# Tuning a minibinder against a Ni,Fe-hydrogenase maturation factor

The target was a Ni,Fe-hydrogenase maturation factor from the candidate phyla of Bacteria, possibly a single domain of the full protein. The binding site was a mostly helical stretch in which nonpolar side chains lay among polar and acidic ones. All structures and binding effects described here were computed, and none was tested experimentally.

Target sequence: MTSNGLLPDLTSGIVIIGIGNLLLKDEGVGVHIIRELEKTTLPEDVSLIDAGTATLDALQMLGNVEKLIVIDAVKGGGKPGTVYKFKPEDIISGDVASISLHQLGFMEALSIVERTGKSFKDITIIGVEPKEIVSGMELSPEIARKIPEIIKLIKKTIREK

Starting binder sequence: MIELTEEQKAVVREAARRYPGDLVAMVLYVYAKAMAADLPEEEAEEYIKSAIFLNKEIRKANQ

Here is the predicted structure of the unmutated complex.
């Protein structure tokens, strides 16, 4: 049985990447969501990647992916647990005051990988507003309660053309 | 917004020269320099915000 958390070979299809540090409570939300998705039924062309804090390495192992869904903690100014859905270009073209180094790091990793000839034509970021980014292995209760809603949103995003 | 040092202004002008009309590439160039300089997170964010503003002024001056 192949774990959906294993990195895929250079294949086409839909890839869902969870980013974050499991050791920093809500910063690990992307990885926690990957672990929850592994417990569900997904279409055969969907691969799950637990990137942890190694985002560049994870992106470098992908082929020409038709759809890339990235799950991460995002400080967008909302209440803890707010769920955002946006495109990578929105990170810079949005309000200048909202620019964050964390999101720019993801953009840099994308840029590096795309310069090697890879193409990611359909990238969606699903962000979750953190409550606590401090030492700890568990999500804040507020964030943990949002997981079912976030999984529904991911599954809907998989079906979008 | 922060007053950029002369070294930081030079970085922004070089980024704007290398990537004319490509805001994303310009920003990522400055981002890489900020990370290489090991700036505190808040300082690096303000640097990048100021870089975007200066790039806009450079673009206007060239028109």
């Amino acid at each position: 049985m192949t774990s959906n958390g294993l990195l895929p070979d250079l294949t086409s299809g839909i890839v869902i990447i969870g980013i974050g540090n499991l050791l920093l409570k809500d910063e690990g939300v992307g990885v926690h969501i990957i672990r929850e998705l592994e417990k569900t039924t997904l279409p055969e062309d969907v691969s799950l990647i637990d990137a942890g804090t190694a985002t560049l390495d994870a992106l470098q192992m992908l082929g020409n992916v038709e759809k890339l869904i990235v799950i991460d903690a995002v400080k967008g100014g909302g209440k803890p647990g707010t769920v955002y859905k946006f495109k990578p270009e929105d990170i810079i073209s949005g309000d200048v005051a909202s620019i964050s180094l964390h999101q720019l790091g993801f953009m840099e990793a994308l840029s590096i990988v795309e310069r090697t000839g890879k193409s990611f034509k359909d990238i969606t970021i699903i962000g979750v507003e953190p409550k606590e980014i401090v030492s700890g292995m568990e999500l804040s209760p507020e964030i943990a309660r949002k997981i079912p809603e976030i999984i529904k949103l991911i599954k809907k995003t998989i079906r979008e053309k | 917004m922060i007053e950029l040092t002369e070294e930081q202004k030079a970085v922004v002008r070089e980024a704007a020269r290398r990537y004319p009309g490509d805001l994303v590439a310009m920003v990522l160039y400055v981002y890489a320099k900020a990370m290489a300089a090991d700036l505190p997170e808040e300082e690096a964010e303000e640097y990048i915000k100021s870089a975007i503003f200066l790039n806009k002024e450079i673009r206007k001056a060239n028109q």

The 63-residue binder met the site with its second and third helices. Helix 2 lay against target I92, L101, L104, M107 and E108, and helix 3 against target V96, A97, L101 and L104. Each variant was built on the running best and compared with it. Residues belong to the binder unless marked as the target's.

## Variant 1: V24K/I58M

V24, in helix 2, rested against target I92, while I58, in helix 3, had no lasting contact with the target. With the starting design as reference, predicted affinity was maintained after V24K/I58M, and the pair was set aside.

K24 kept target I92 and also reached target M107, plausibly through the hydrocarbon stem of lysine. M58 stayed out of the interface, and K49 picked up target I99. The added contacts brought no evident benefit.

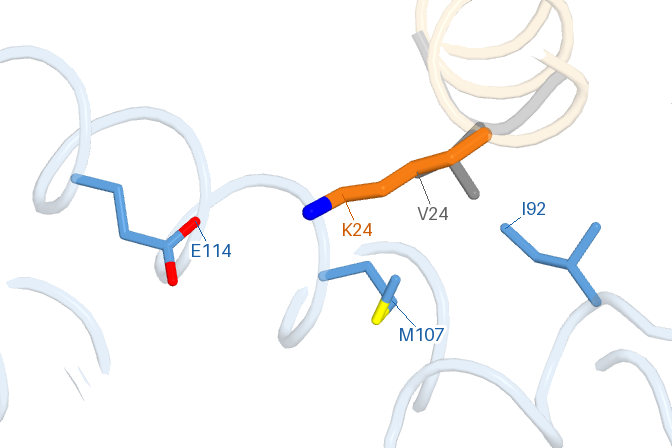
V24K is shown near target I92, M107 and E114, with the old side chain gray, the new one orange and target residues blue. In every panel, a dashed line is a polar contact in that particular model; the discussion ignores those that don't recur across predictions.

## Variant 2: M1F/V24K

Here V24K, at the position facing target I92, was paired with a mutation of the N-terminal M1, which had no stable contact. The M1F/V24K change increased the binder's predicted affinity, and this variant became the running best.

F1 settled against target V96, as did I52, and K24 again spanned target I92 and M107. An aromatic ring can cover an exposed valine, which made F1 a plausible contributor, although neither mutation was tested alone.

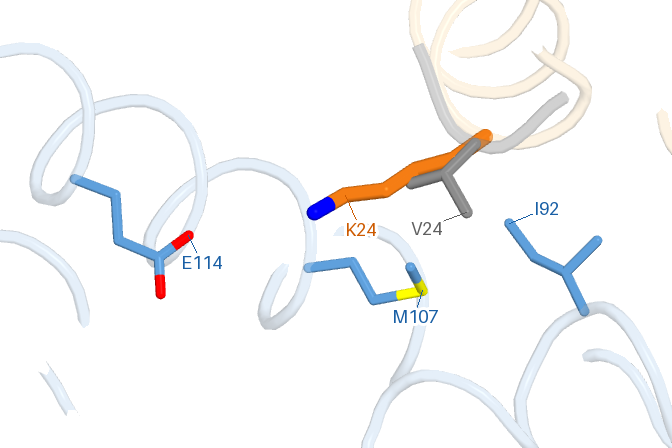
V24K is shown with target I92, M107 and E114.

## Variant 3: I48V/R59M

In helix 3, I48 leaned on target L104, and R59 lay outside the interface. With I48V/R59M included, the binder was expected to track the running best closely, so neither mutation was kept.

V48 still reached target L104 despite having one carbon fewer, though V27 lost touch with that leucine. M59 formed no lasting contact. Position 48 apparently had room for either branched side chain.

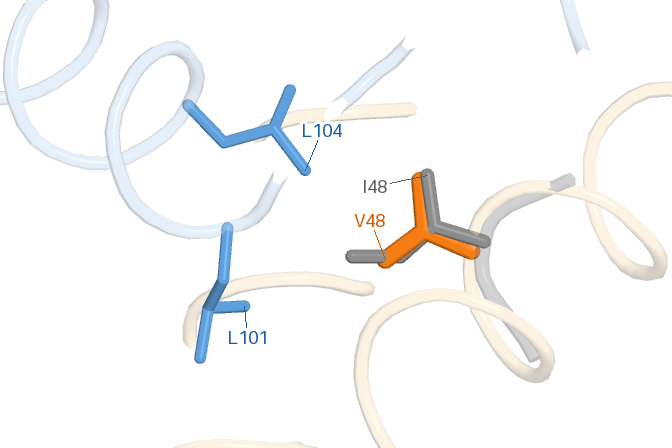
I48V is shown with target L101 and L104.

## Variant 4: F1M/I52L

F1 and I52 both lay against target V96. Predicted affinity decreased after F1M/I52L, and the running best stood.

L52 retained target V96, but the restored methionine let go of it. Losing the ring's cover was one likely cost, and the different branching of leucine may have been another.

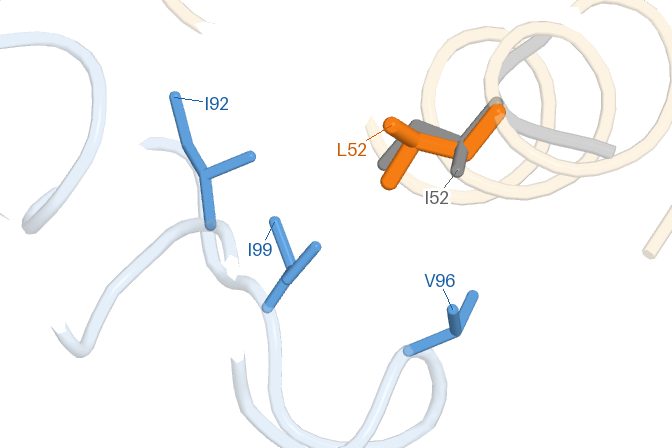
I52L is shown with target I92, V96 and I99.

## Variant 5: V27A/A44L

V27, in helix 2, touched target I92 and L104, and A44, in helix 3, touched target L101. The V27A/A44L change lowered the binder's computed affinity and was discarded.

A27 reached only target I92, while L44 stayed on target L101. K24 lost target I92, and M35 lost target L101. These losses may have outweighed the gains elsewhere, where I52 met target I99 and K56 hydrogen-bonded to the backbone of target I92 and G94.

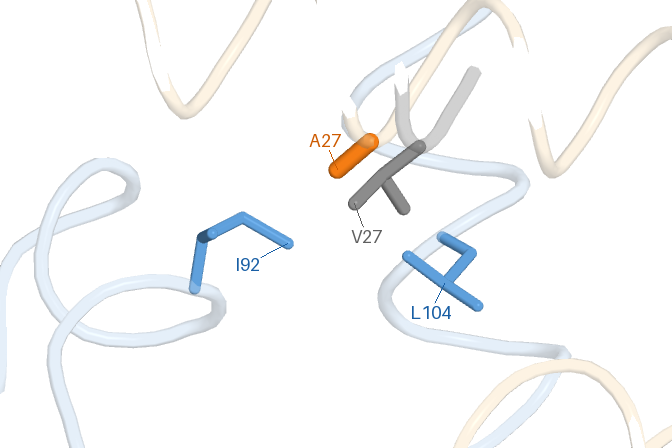
V27A is shown with target I92 and L104.

## Variant 6: F1Y/K49M

F1 covered target V96. K49, in helix 3, lay along target V96 and A97 and donated a hydrogen bond to the backbone of the latter. Carrying F1Y/K49M, the binder was predicted to underperform the running best, which was retained.

Y1 only grazed target V96. M49 shifted to target I99 and, having no amino group, could not supply the hydrogen bond. K56 gained one to the backbone of target G94, but this apparently did not compensate.

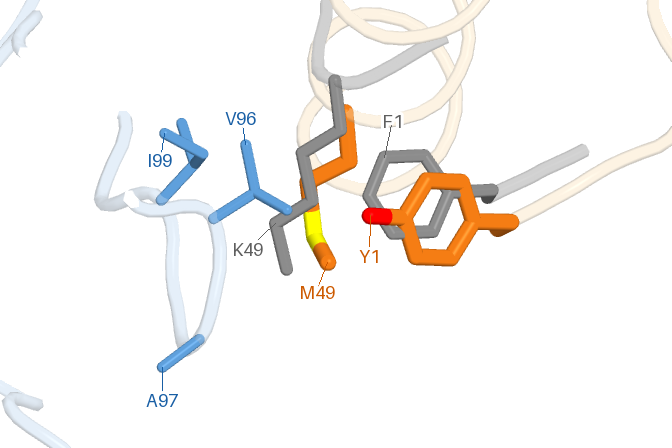
K49M and F1Y are shown with target V96, A97 and I99.

## Variant 7: F1L/K49P

The same positions were changed again: F1 on target V96, and K49 on target V96 and A97. Predicted affinity fell sharply after F1L/K49P, and the pair was rejected.

The complex could not be modelled reliably, so no new contacts could be read. Proline lacks both the side-chain amino group and the backbone NH that sustains a helix, and it may have distorted helix 3. The share due to L1 was unknown.

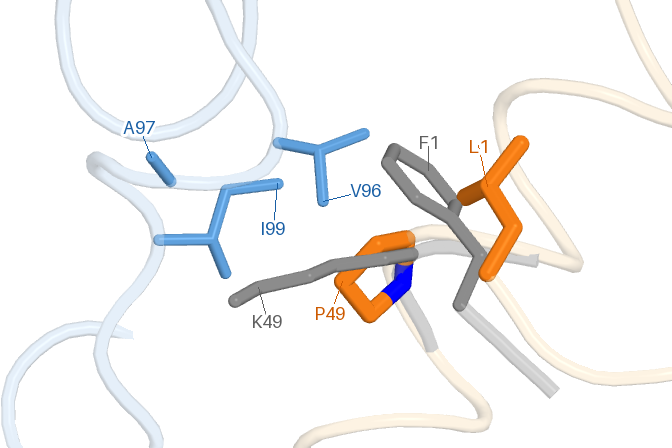
K49P and F1L are shown with target V96, A97 and I99.

## Variant 8: R13E/P40S

Neither R13, in helix 1, nor P40, in the loop before helix 3, had a persistent contact with the target. The R13E/P40S change raised the binder's predicted affinity, giving a new running best.

Both new residues remained outside the interface, while K24 lost target I92 and V27 lost target L104. The contacts did not explain the gain. An effect on the binder's own charge or loop geometry was possible.

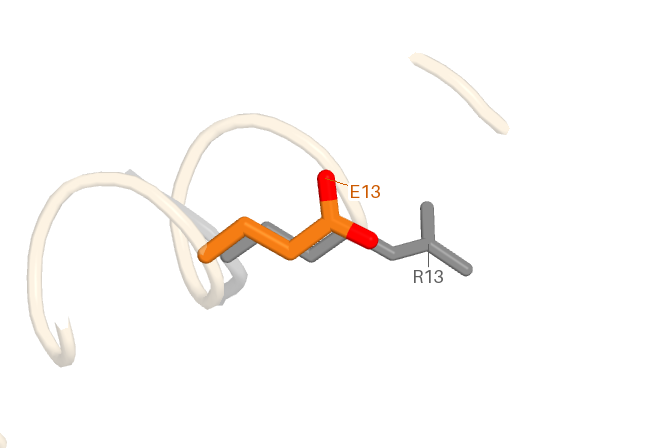
R13E is shown with no target residue close enough to be drawn.

## Variant 9: N55L

N55, in helix 3, had no regular partner on the target. With N55L included, the binder was expected to outbind the running best, and the mutation was carried forward.

L55 made no lasting contact either, but its neighbors did. I52 gained target I99, and K56 hydrogen-bonded to the backbone of target I92 and G94, while A44 lost target L101 and E45 lost target S100. Leucine favors helices more than asparagine does, so it may have steadied this end of helix 3.

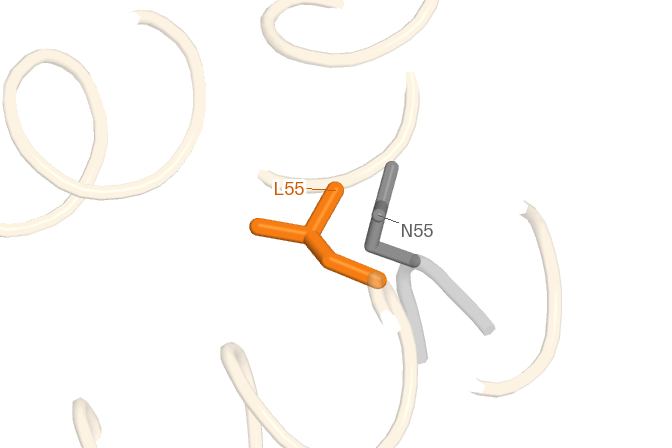
N55L is shown with no target residue near enough to appear.

## Variant 10: Y31R/F53L

Y31, in helix 2, stretched across target L104, G105 and E108, whereas F53, in helix 3, only brushed target V96. Predicted affinity dropped steeply after Y31R/F53L, leaving the running best unchanged.

No trustworthy binding arrangement emerged. Arginine might have paired with target E108, but it also placed a charge where a flat ring had covered leucine and glycine. This seemed the likelier cause, although F53L could not be excluded.

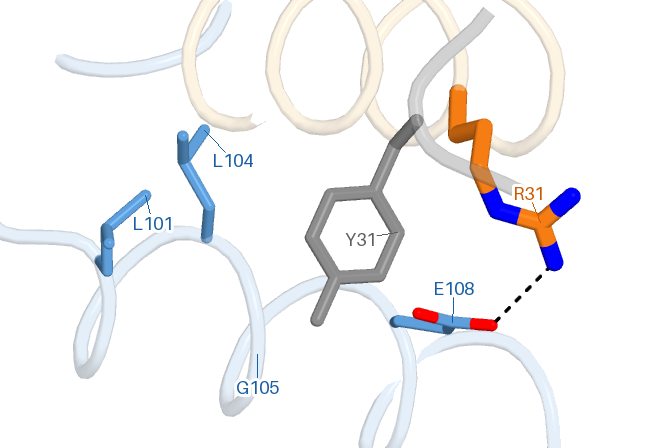
Y31R is shown with target L101, L104, G105 and E108.

## Variant 11: I48V/F53K

By this stage I48 made only glancing contact with target L101 and L104, as did F53 with target V96. The I48V/F53K change increased the binder's modelled affinity, and the variant became the running best.

V48 sat against both leucines, while K53 remained marginal. The smaller valine may have seated better, and lysine may have suited the edge of the interface. Since I48V had been part of a neutral pair in variant 3, any benefit could have depended on F53K or on the intervening mutations.

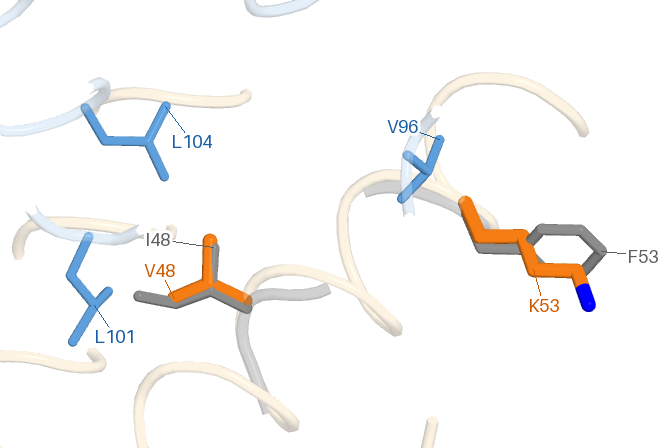
I48V and F53K are shown with target V96, L101 and L104.

## Variant 12: E41Q/A44L

E41 and A44, early in helix 3, both skimmed target L101. With E41Q/A44L, the binder was predicted to bind less well than the running best, and the pair was dropped.

Q41 and L44 were just as peripheral, so the contacts offered no explanation. A44L had now appeared in two unfavorable pairs, hinting that bulk there was unhelpful.

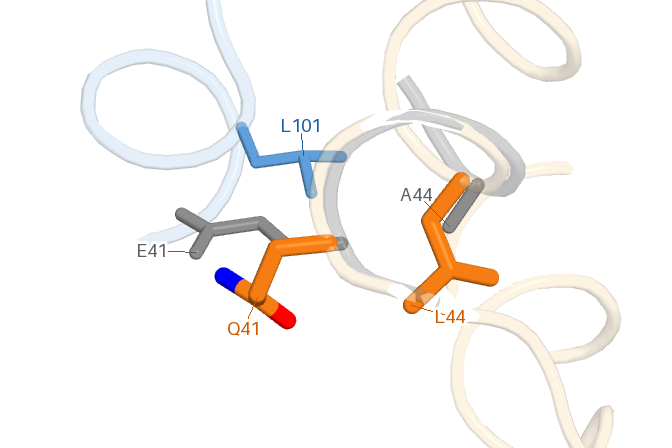
A44L and E41Q are shown with target L101.

## Variant 13: V48I/I52V

V48 lay against target L101 and L104, and I52 against target V96 and I99. Relative to the running best, computed affinity decreased after V48I/I52V, and neither mutation was adopted.

I48 held only target L104, while V52 kept both partners. E41 gained target L101, but K49 lost target V96. Moving a carbon from position 52 to position 48 may have altered how helix 3 sat on the site.

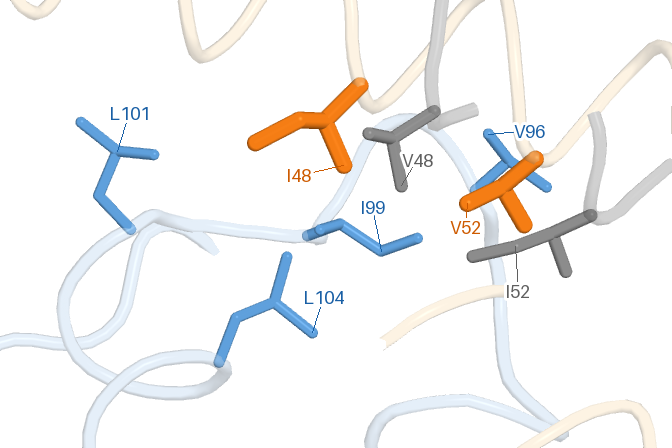
I52V and V48I are shown with target V96, I99, L101 and L104.

## Variant 14: S40D/I52L

S40 lay in a loop outside the interface, and I52 bridged target V96 and I99. The S40D/I52L change reduced the binder's predicted affinity, so the running best remained.

D40 found no stable partner, L52 kept both contacts, and K49 added target I99. No lost contact accounted for the result. Together with variants 4 and 13, it suggested a preference for the shape of isoleucine at position 52, though each test included another mutation.

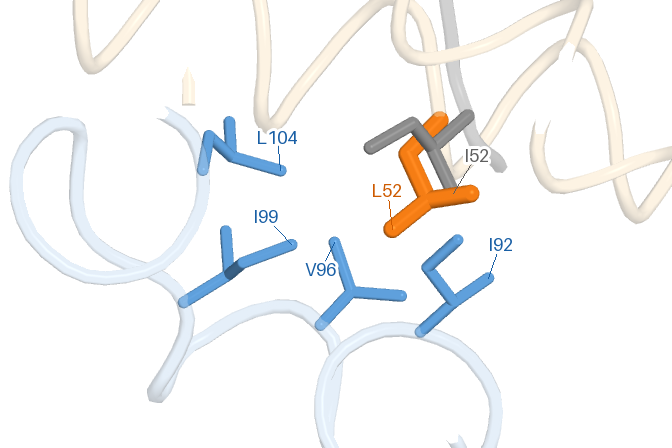
I52L is shown with target I92, V96, I99 and L104.

## Variant 15: L28I/M35F

In helix 2, L28 rested on target M107 and E108, and M35 on target L101. With L28I/M35F included, the binder was expected to fall far short of the running best, and the pair was rejected.

The modelled placement was too uncertain to interpret. Isoleucine branches nearer the backbone than leucine, and phenylalanine is bulkier and stiffer than methionine, so either could have disrupted a close fit.

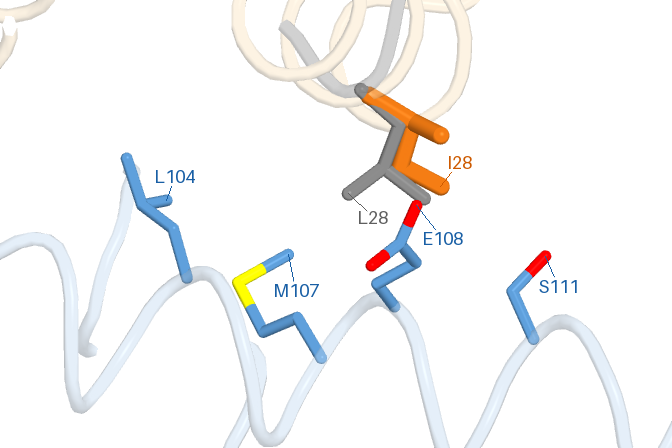
L28I is shown with target L104, M107, E108 and S111, with the variant laid onto the earlier design's pose.

## Variant 16: M35L/E45R

M35 and E45 both touched target L101, and E45 also hydrogen-bonded to its backbone. Predicted affinity declined after M35L/E45R, and the running best was kept.

L35 no longer held target L101, and K49 lost target V96. R45 stayed against target L101 but without the hydrogen bond. Glutamate can accept a bond from a backbone NH, whereas the arginine side chain cannot, so both mutations plausibly loosened the hold on this leucine.

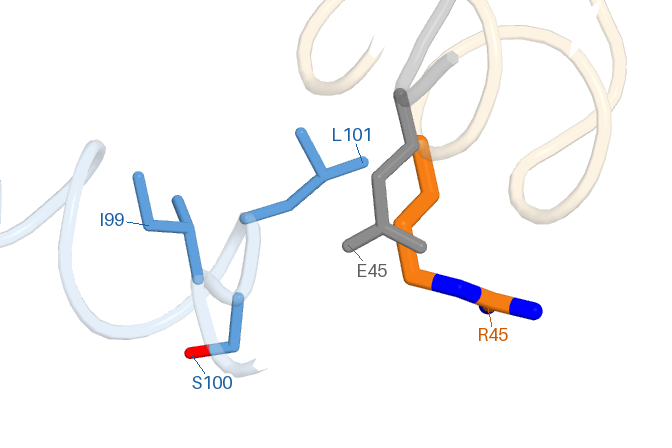
E45R is shown with target I99, S100 and L101.

## Variant 17: Y31M/K49R

Y31 spanned target L101, L104, G105 and E108. K49 lay along target V96 and A97, with its hydrogen bond to the backbone of the alanine. The Y31M/K49R change greatly decreased the binder's predicted affinity and was not retained.

M31 touched only target L104 and M107. R49 merely grazed target A97 and I99 and lost the hydrogen bond. Hydrophobicity at position 31 and positive charge at position 49 therefore seemed insufficient, at least together, without the original shapes.

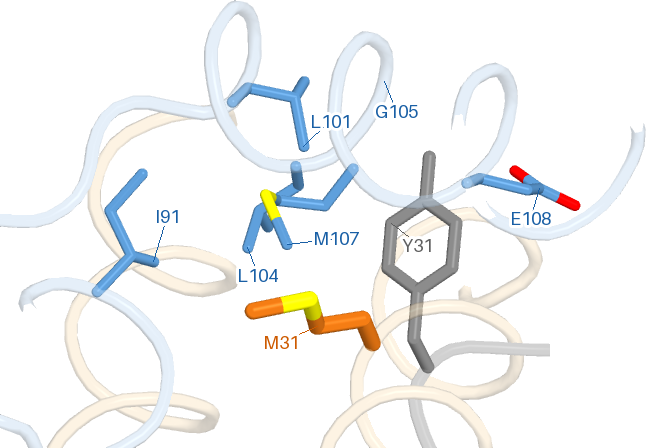
Y31M is shown with target I91, L101, L104, G105, M107 and E108.

## The final design

The best design overall was variant 11, carrying M1F/R13E/V24K/P40S/I48V/F53K/N55L. It was predicted to bind far better than the starting design, and its interface was modelled with confidence.

Final binder sequence: FIELTEEQKAVVEEAARRYPGDLKAMVLYVYAKAMAADLSEEEAEEYVKSAIKLLKEIRKANQ

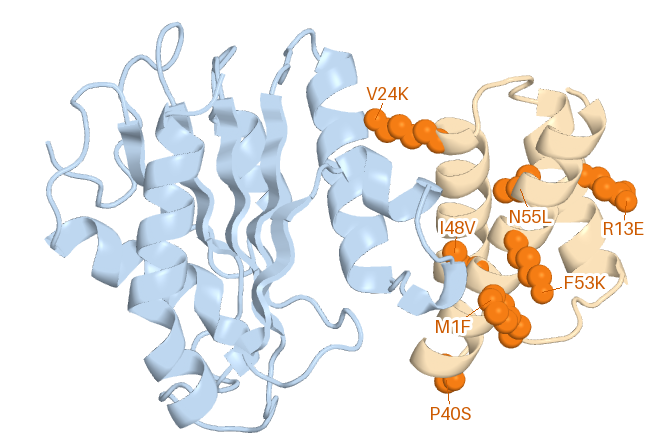
The whole final complex is shown with the target pale blue, the binder pale orange and the side chains that differ from the start as orange spheres.

## What this target wants from a binder

The predictions favored well-fitted nonpolar cover over the site. From helix 2, L23, the stem of K24 and V27 met target I92, K24 and L28 met target M107, and the ring of Y31 spanned target L101, L104, G105 and E108. Flexible M35 and compact V48 also enclosed target L101. Aromatic F1 covered target V96 and A97, and branched I52 bridged target V96 and I99.

They also favored polar side chains that matched exposed target backbone: an acceptor, E45, for target L101, and lysine donors, K49 for target A97 and K56 for target I92 and G94. Away from direct contact, leucine was favored over asparagine at position 55, and E13 and S40 were favored as a pair.

The changes to avoid, according to the models, were replacing F1, Y31, K49 or I52, shrinking V27, enlarging A44, reshaping L28 or M35, and reversing the charge of E45. Proline within helix 3 appeared especially risky. These mutations were all tested in pairs, so the case against any single one remained an inference.